Fitting a minibinder to a nuclear transport factor 2 family protein

How does a binder cover exposed hydrophobic side chains while accommodating the charges around them? This site, on a nuclear transport factor 2 family protein from Actinomycetes, sets prolines and phenylalanines beside acidic and basic residues that are costly to strip of water.

Target sequence: RQAELARDRAPAATALSPEQEALLEKYVAAFWEKDVDALAGMFTDAAVWEMPPFPEWYRGPADIARLIGTKCPGGRHDMVLLPTRANGQPAFGLYMRGEDGDLRPFHLQVLTLEGDRVGHVGAFFDQSLFERFGLPPMVRADDPAVPAAVTAGG

Starting binder, a helical protein of 87 residues: RPNQYFEFALRQIRIAKKFAKRANDEEFLEASEEIEDELLENADADDDEAEELFREFIFSFSSAYRRFRRKARRNGLSYGAFFDLFQ

This is the structural model for those sequences.
Amino acid sequence: RQAELARDRAPAATALSPEQEALLEKYVAAFWEKDVDALAGMFTDAAVWEMPPFPEWYRGPADIARLIGTKCPGGRHDMVLLPTRANGQPAFGLYMRGEDGDLRPFHLQVLTLEGDRVGHVGAFFDQSLFERFGLPPMVRADDPAVPAAVTAGG
Amino acid sequence: RPNQYFEFALRQIRIAKKFAKRANDEEFLEASEEIEDELLENADADDDEAEELFREFIFSFSSAYRRFRRKARRNGLSYGAFFDLFQ
């Protein structure tokens, strides 16, 4: 009875347009490839990336892409994004490949979309959020969730 | 070459020290200096060690910053207006 009442009171899910769904697929792929040029194309001109609890934040596609490409750890095929939801917004747990090949929580990204682009990312380094948002504590190297290498025509 | 986990952490702690000095918060400054010293002592860590040290850094930094943030908010200070909008 309480479960039924709680379900009735849950916030309505925000539907994504087909263009927004495509954006998120490219976003996930760009992190897997560490494709900073693709990422830069996905942000609005005034986009902001912040990383609680840390004080530094970045504005604009060029600075955000430079952050991901040169300041964040991990290389090509080291970063897996698993989807979740935060307050009706798209969200992803980013998992970083370790030396043993398995991927472990790095930060939780909550995105604010503006049309077919990303206007804001909060990258929360409180890793206890992964469990709270239903994300696994680890992704094994052979997990089906780990993307295959991108090929031409794919 | 320094590990990117190390470089990121060092960057954040040095920014935090500037805020601590500006706020005249000796407790946060001392905690930040200790965290920075621990980072520098492990500058040559390999990738596995660096990843684990980074998780320890997140914990230590969050603990020190949480106390500072509570004081800063009461005194009208913040790292930046945009950061505070998401707290």

All structures here are modeled rather than measured, so every effect on binding is a prediction. Each candidate makes changes to the parent sequence, the best binder so far, and is ranked against it.

What happens with E51R and R55E in helix 3? The candidate ranks far lower. In the parent sequence, E51 grazes target G98 and R104, while binder R55 hydrogen-bonds to target Q127. Reversing both charges may disturb this polar edge, but no reliable binding position emerges to show how.

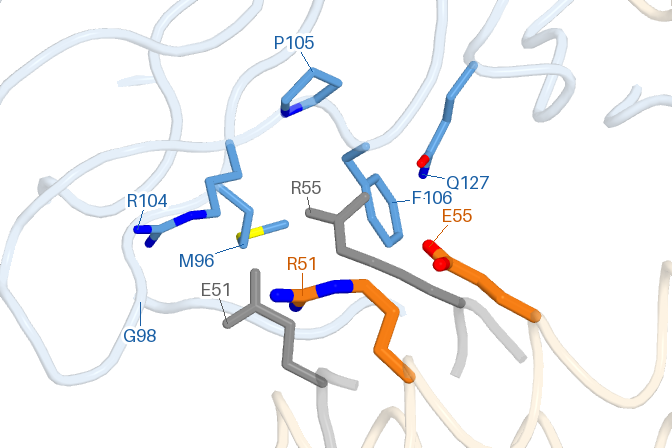
R55E and E51R, overlaid on the parent's pose near target R104, F106 and Q127, with old side chains gray, new ones orange and target residues blue. The close-ups each come from a single predicted structure, whose polar contacts are dashed; the text follows the consensus of the predictions, so the two can differ.

How do Y5L in helix 1 and Y79F in helix 4 fare? They rank much lower. Binder Y5 rests on target F106, and binder Y79 on target P55. Losing the first ring or the second hydroxyl could matter, though the new contacts are uncertain.

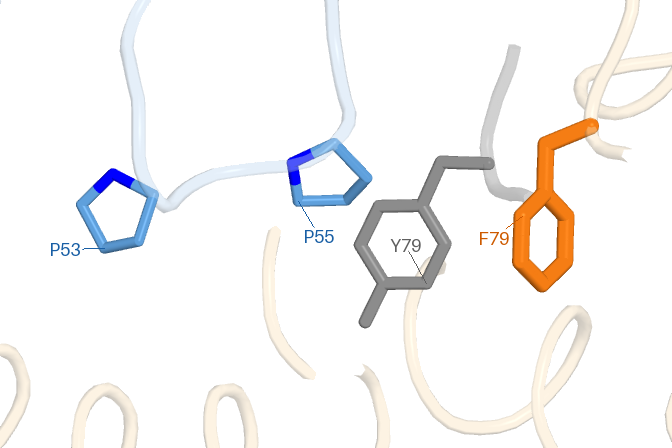
Y79F, overlaid on the parent's pose beside target P53 and P55.

What about Q4H in helix 1 with R55F in helix 3? This pair also ranks far lower. It replaces a glutamine lying against target P73 and the arginine bonded to target Q127. The binder cannot be placed reliably, and neither change can be blamed alone.

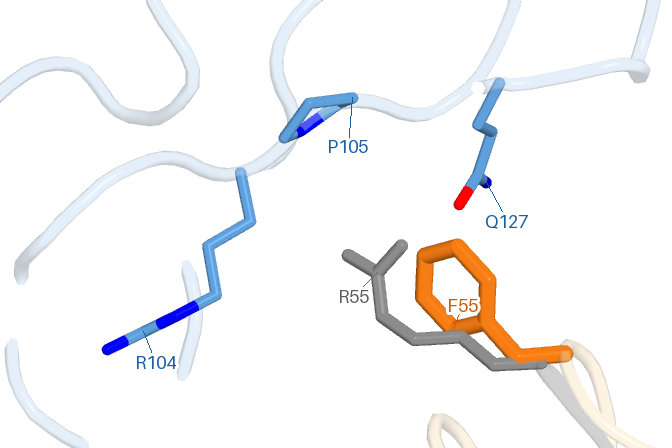
R55F, overlaid on the parent's pose near target R104, P105 and Q127.

Where do Y65W in helix 3 and Q87I at the chain's end leave the design? It ranks lower. Binder Y65 touches target P53, whereas binder Q87 has no lasting partner. Tryptophan may be too bulky here, but the modeled arrangement is too doubtful to tell.

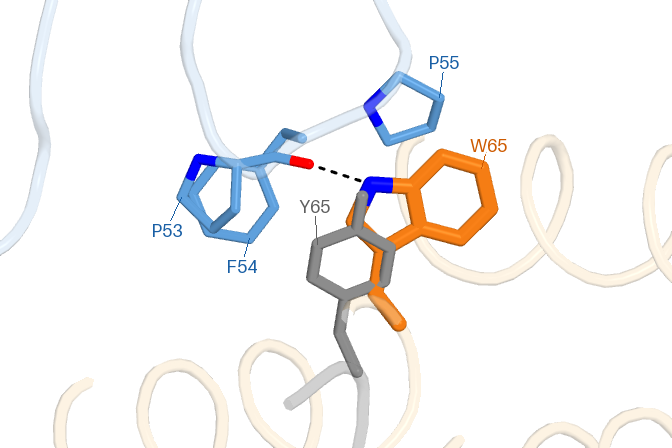
Y65W beside target P53, F54 and P55.

What comes of F8R and R11N in helix 1? The rank is far lower, with no dependable binding position. The original phenylalanine nestles against target M51, F54 and F125, and the original arginine forms a salt bridge with target E56. Putting charge into a hydrophobic cluster while removing an ion pair is plausibly costly.

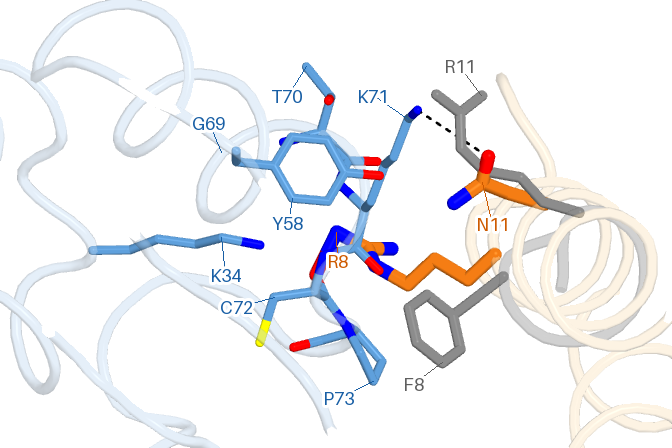
F8R and R11N with target Y58, K71, C72 and P73.

And R11I with I58Y in helix 3? These rank much lower too. Isoleucine cannot keep the salt bridge to target E56, and tyrosine may crowd target F125, which binder I58 touches. Where the new side chains settle is unclear.

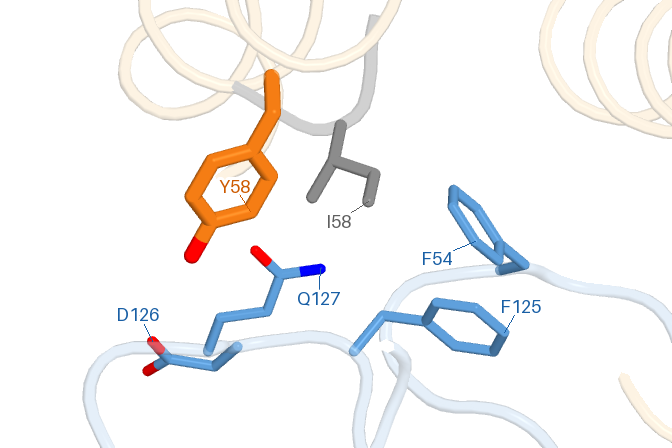
I58Y, overlaid on the parent's pose near target F54 and F125.

How does helix 3 take F61H and S62D? The candidate ranks far lower. Binder F61 covers target P53, F54 and P55, and binder S62 also meets that first proline. More polar side chains probably suit this nonpolar loop poorly, although the new complex is unresolved.

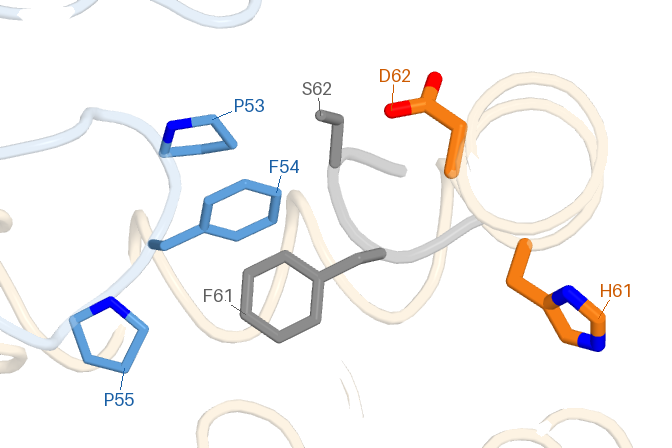
F61H and S62D, overlaid on the parent's pose at target P53, F54 and P55.

What do D48N and R55H do in the same helix? Together they rank lower. Neutralizing binder D48 should ease repulsion from target E99, but histidine may not reach target Q127 as arginine does. No trustworthy placement tests either idea.

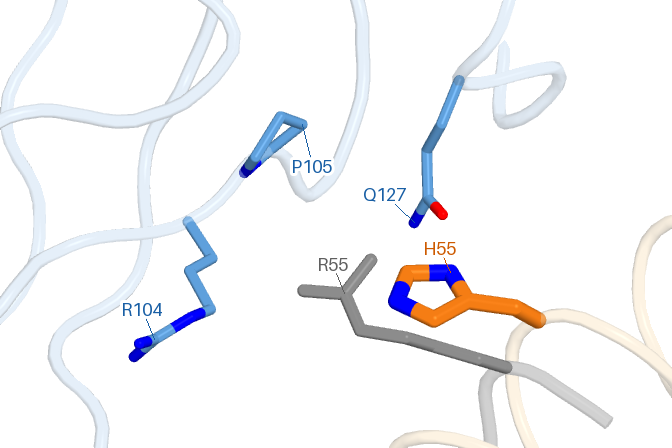
R55H near target R104, P105 and Q127.

What if I15L in helix 1 accompanies D48Q? The result ranks lower, so the starting binder remains the parent sequence. Its I15 leans on target E56, and its D48 lies near target E99. Altered branching might outweigh any relief of repulsion, but the new contacts are uncertain.

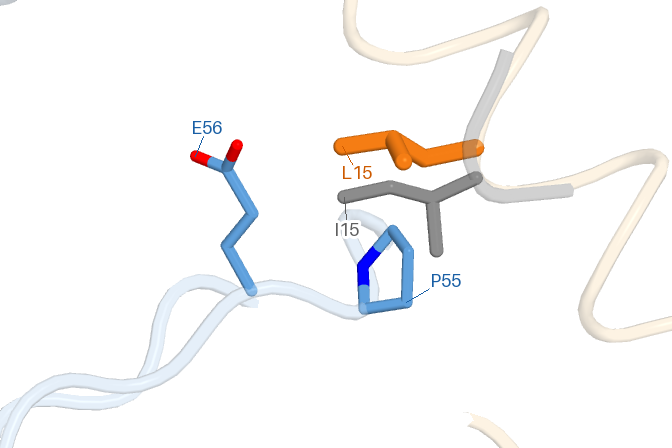
I15L beside target P55 and E56.

How does R55F fare with F86I in helix 4? This candidate ranks far higher and becomes the parent sequence. Binder F55 trades arginine's hydrogen bond for packing against target F106 and Q127, while position 86 has no steady contact before or after. The binder shifts: its Y5 reaches target M96, and its Q12 meets target M51 and hydrogen-bonds to target Y58. The bonds from binder R11 and Q12 to target E56 disappear, as does the contact of binder F57 with target F54. Aromatic packing plausibly helps, but R55F ranks far lower alongside Q4H, so the accompanying change matters.

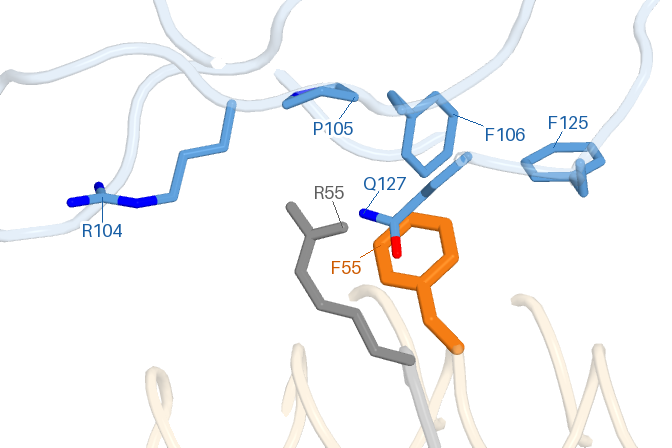
R55F among target F106, F125 and Q127.

What follows from A16N in helix 1 and Y65H in helix 3? They rank far lower, and the binder's placement becomes doubtful. In the parent sequence, A16 fits against target P55, and binder Y65 now spans target P52 through P55. Asparagine may crowd this loop while histidine covers less of it.

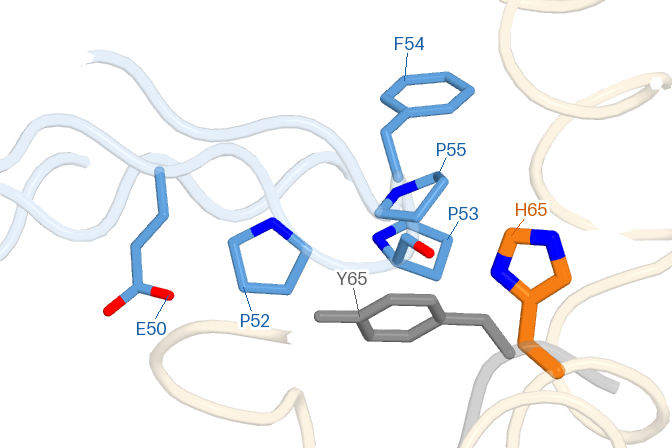
Y65H beside target E50 and P52 through P55.

What about G80R and D84K in helix 4? The rank is much lower. Binder G80 only brushes target W57, and binder D84 has no steady partner. Added bulk or positive charge could interfere, but with no reliable new complex, the contacts do not explain the drop.

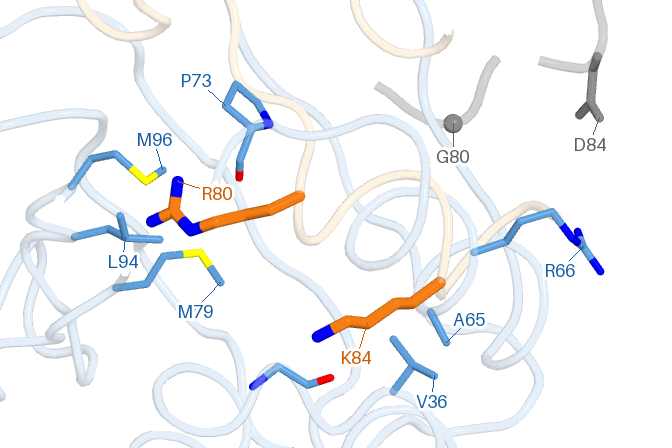
G80R and D84K, overlaid on the parent's pose, with target residues including K34, R66 and P73.

Where do I15T in helix 1 and E51F in helix 3 land? They rank far lower. Binder I15 lies against target E56, while binder E51 skims target G98. The candidate has no convincing binding position, leaving the responsibility unassigned.

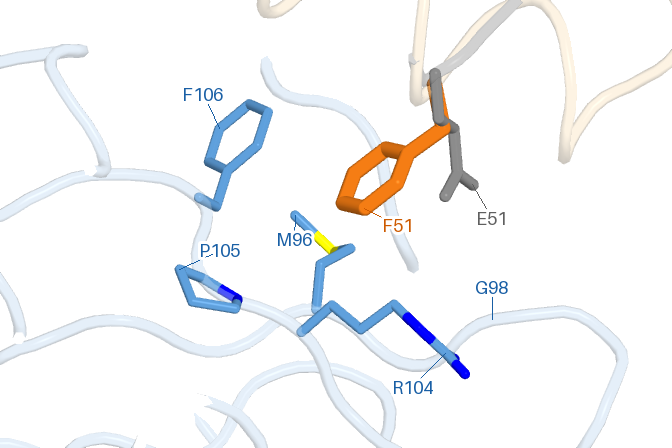
E51F near target G98, R104 and F106.

How does Y65H do beside E7R in helix 1? This pairing ranks far lower, and its contacts are uncertain. Binder E7 has no regular partner, so the likelier cause is losing the tyrosine that covers target P52 through P55.

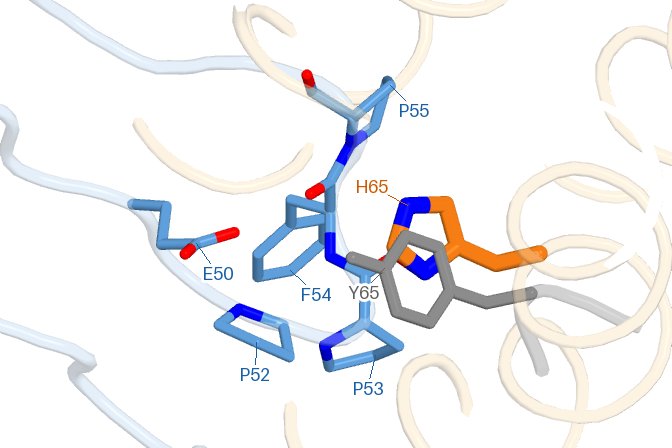
Y65H with target E50 and P52 through P55.

What if I15T comes with the loop change A45V? It ranks much lower. Threonine still touches target E56 and adds a hydrogen bond to it, while binder position 45 stays without a partner. However, binder Y5 loses target M96, and binder Q12 loses target M51 and Y58. These losses may outweigh both the new bond and a regained contact between binder S62 and target P53.

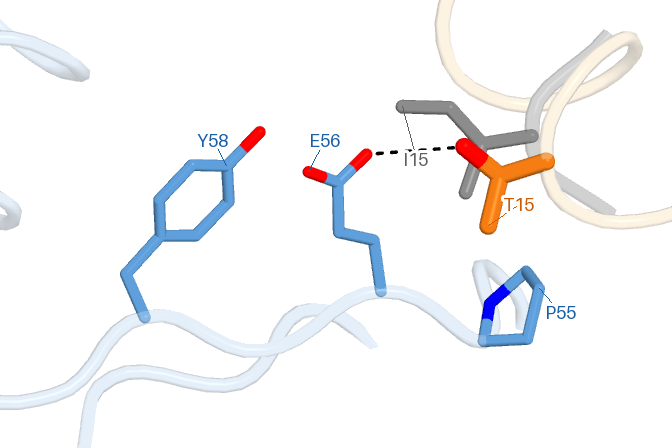
I15T beside target P55, E56 and Y58.

What do E7R and R11D bring to helix 1? The candidate ranks higher, and both changes carry forward. Binder R11 hydrogen-bonds to the backbone of target K71, whereas D11 forms a salt bridge with that lysine and keeps packing against it. Charge complementarity is the likely benefit, despite a lost salt bridge between binder R69 and target E50. Binder position 7 makes no steady contact either way, though it may contribute indirectly.

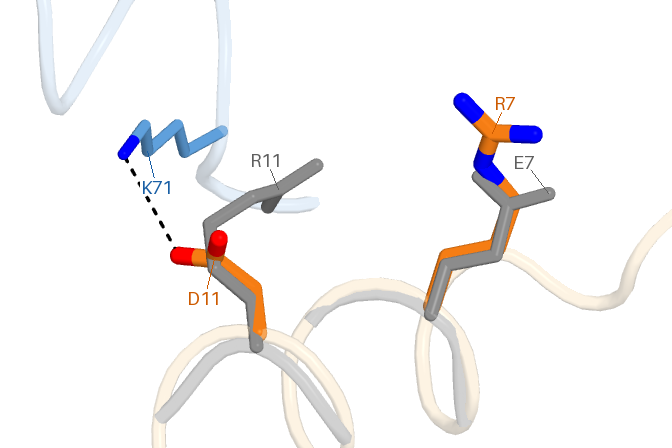
R11D and E7R with target K71.

How does E51F fare with F83M in helix 4? The pair ranks higher and joins the parent sequence. Binder E51 has no lasting contact, but F51 lies against target R104 and F106. Binder position 83 moves from target F124 to P55, a proline that binder F19 releases. Binder D48 gains packing and a hydrogen bond to the backbone at target E99, though binder D46 also nears that like charge. Broader packing may explain the gain, but E51F ranks far lower with I15T in an earlier parent, and neither change earns sole credit.

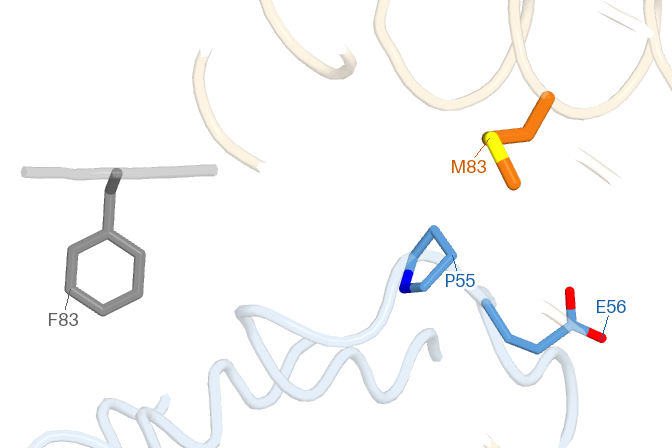
F83M near target P55 and E56, with the old binder overlaid on the new pose.

What happens when Y65H and G80R are combined? They rank lower and are not kept. Histidine hydrogen-bonds to the backbone of target P53 but packs only against that residue, where tyrosine covers P52 through P55. Binder R80 rests on target W57, giving up glycine's backbone hydrogen bond to target R59. Binder F19 regains target P55, but binder I13, F28 and F68 lose their hold on the same loop. Thinner coverage is the probable cost.

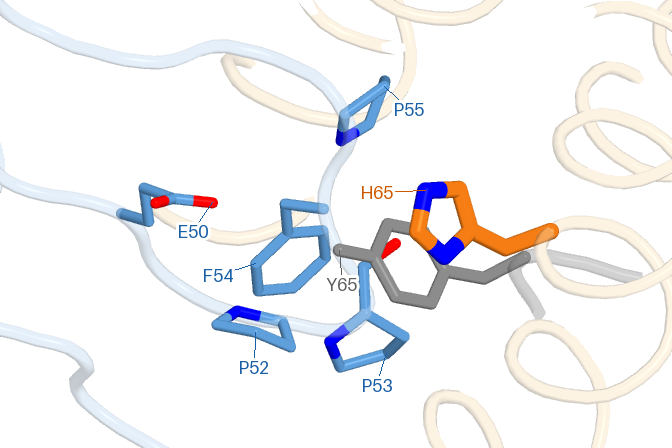
Y65H alongside target E50 and P52 through P55.

The best design carries E7R, R11D, E51F, R55F, F83M and F86I. It ranks far higher than the start, and its interface is predicted with confidence.

Final sequence: RPNQYFRFALDQIRIAKKFAKRANDEEFLEASEEIEDELLENADADDDEAFELFFEFIFSFSSAYRRFRRKARRNGLSYGAFMDLIQ

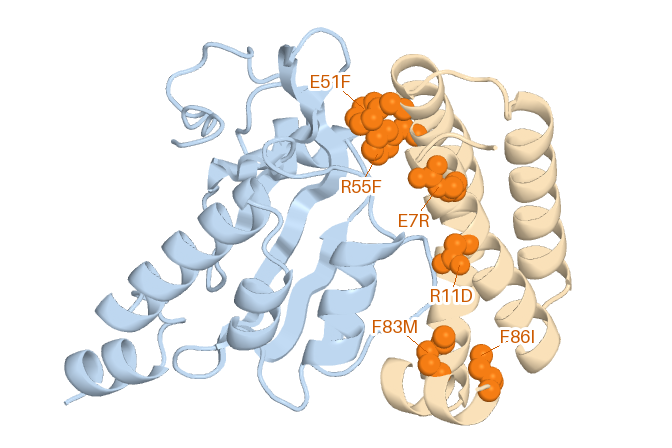
The whole final complex, with the target pale blue, the binder pale orange and side chains that differ from the start as orange spheres.

What, then, does this target want? The predictions favor broad hydrophobic coverage. Binder F8, F54 and I58 gather around target F54 and F125, while binder A16, F61, Y65 and M83 line the loop from target P52 to P55. Aromatic rings at binder positions 51 and 55 cover target F106, although each appears in both higher- and lower-ranking pairs.

At the rim, the models favor matched polar partners: binder D11 with target K71, binder Q12 with target Y58, and binder D84 and the G80 backbone with target R59. Because the changes come in pairs, the cautions are inferences. The most consistent are to keep tyrosine at binder position 65, isoleucine at 15 and glycine at 80. More generally, the predictions discourage putting charge into the hydrophobic center or trading broad packing for a local hydrogen bond.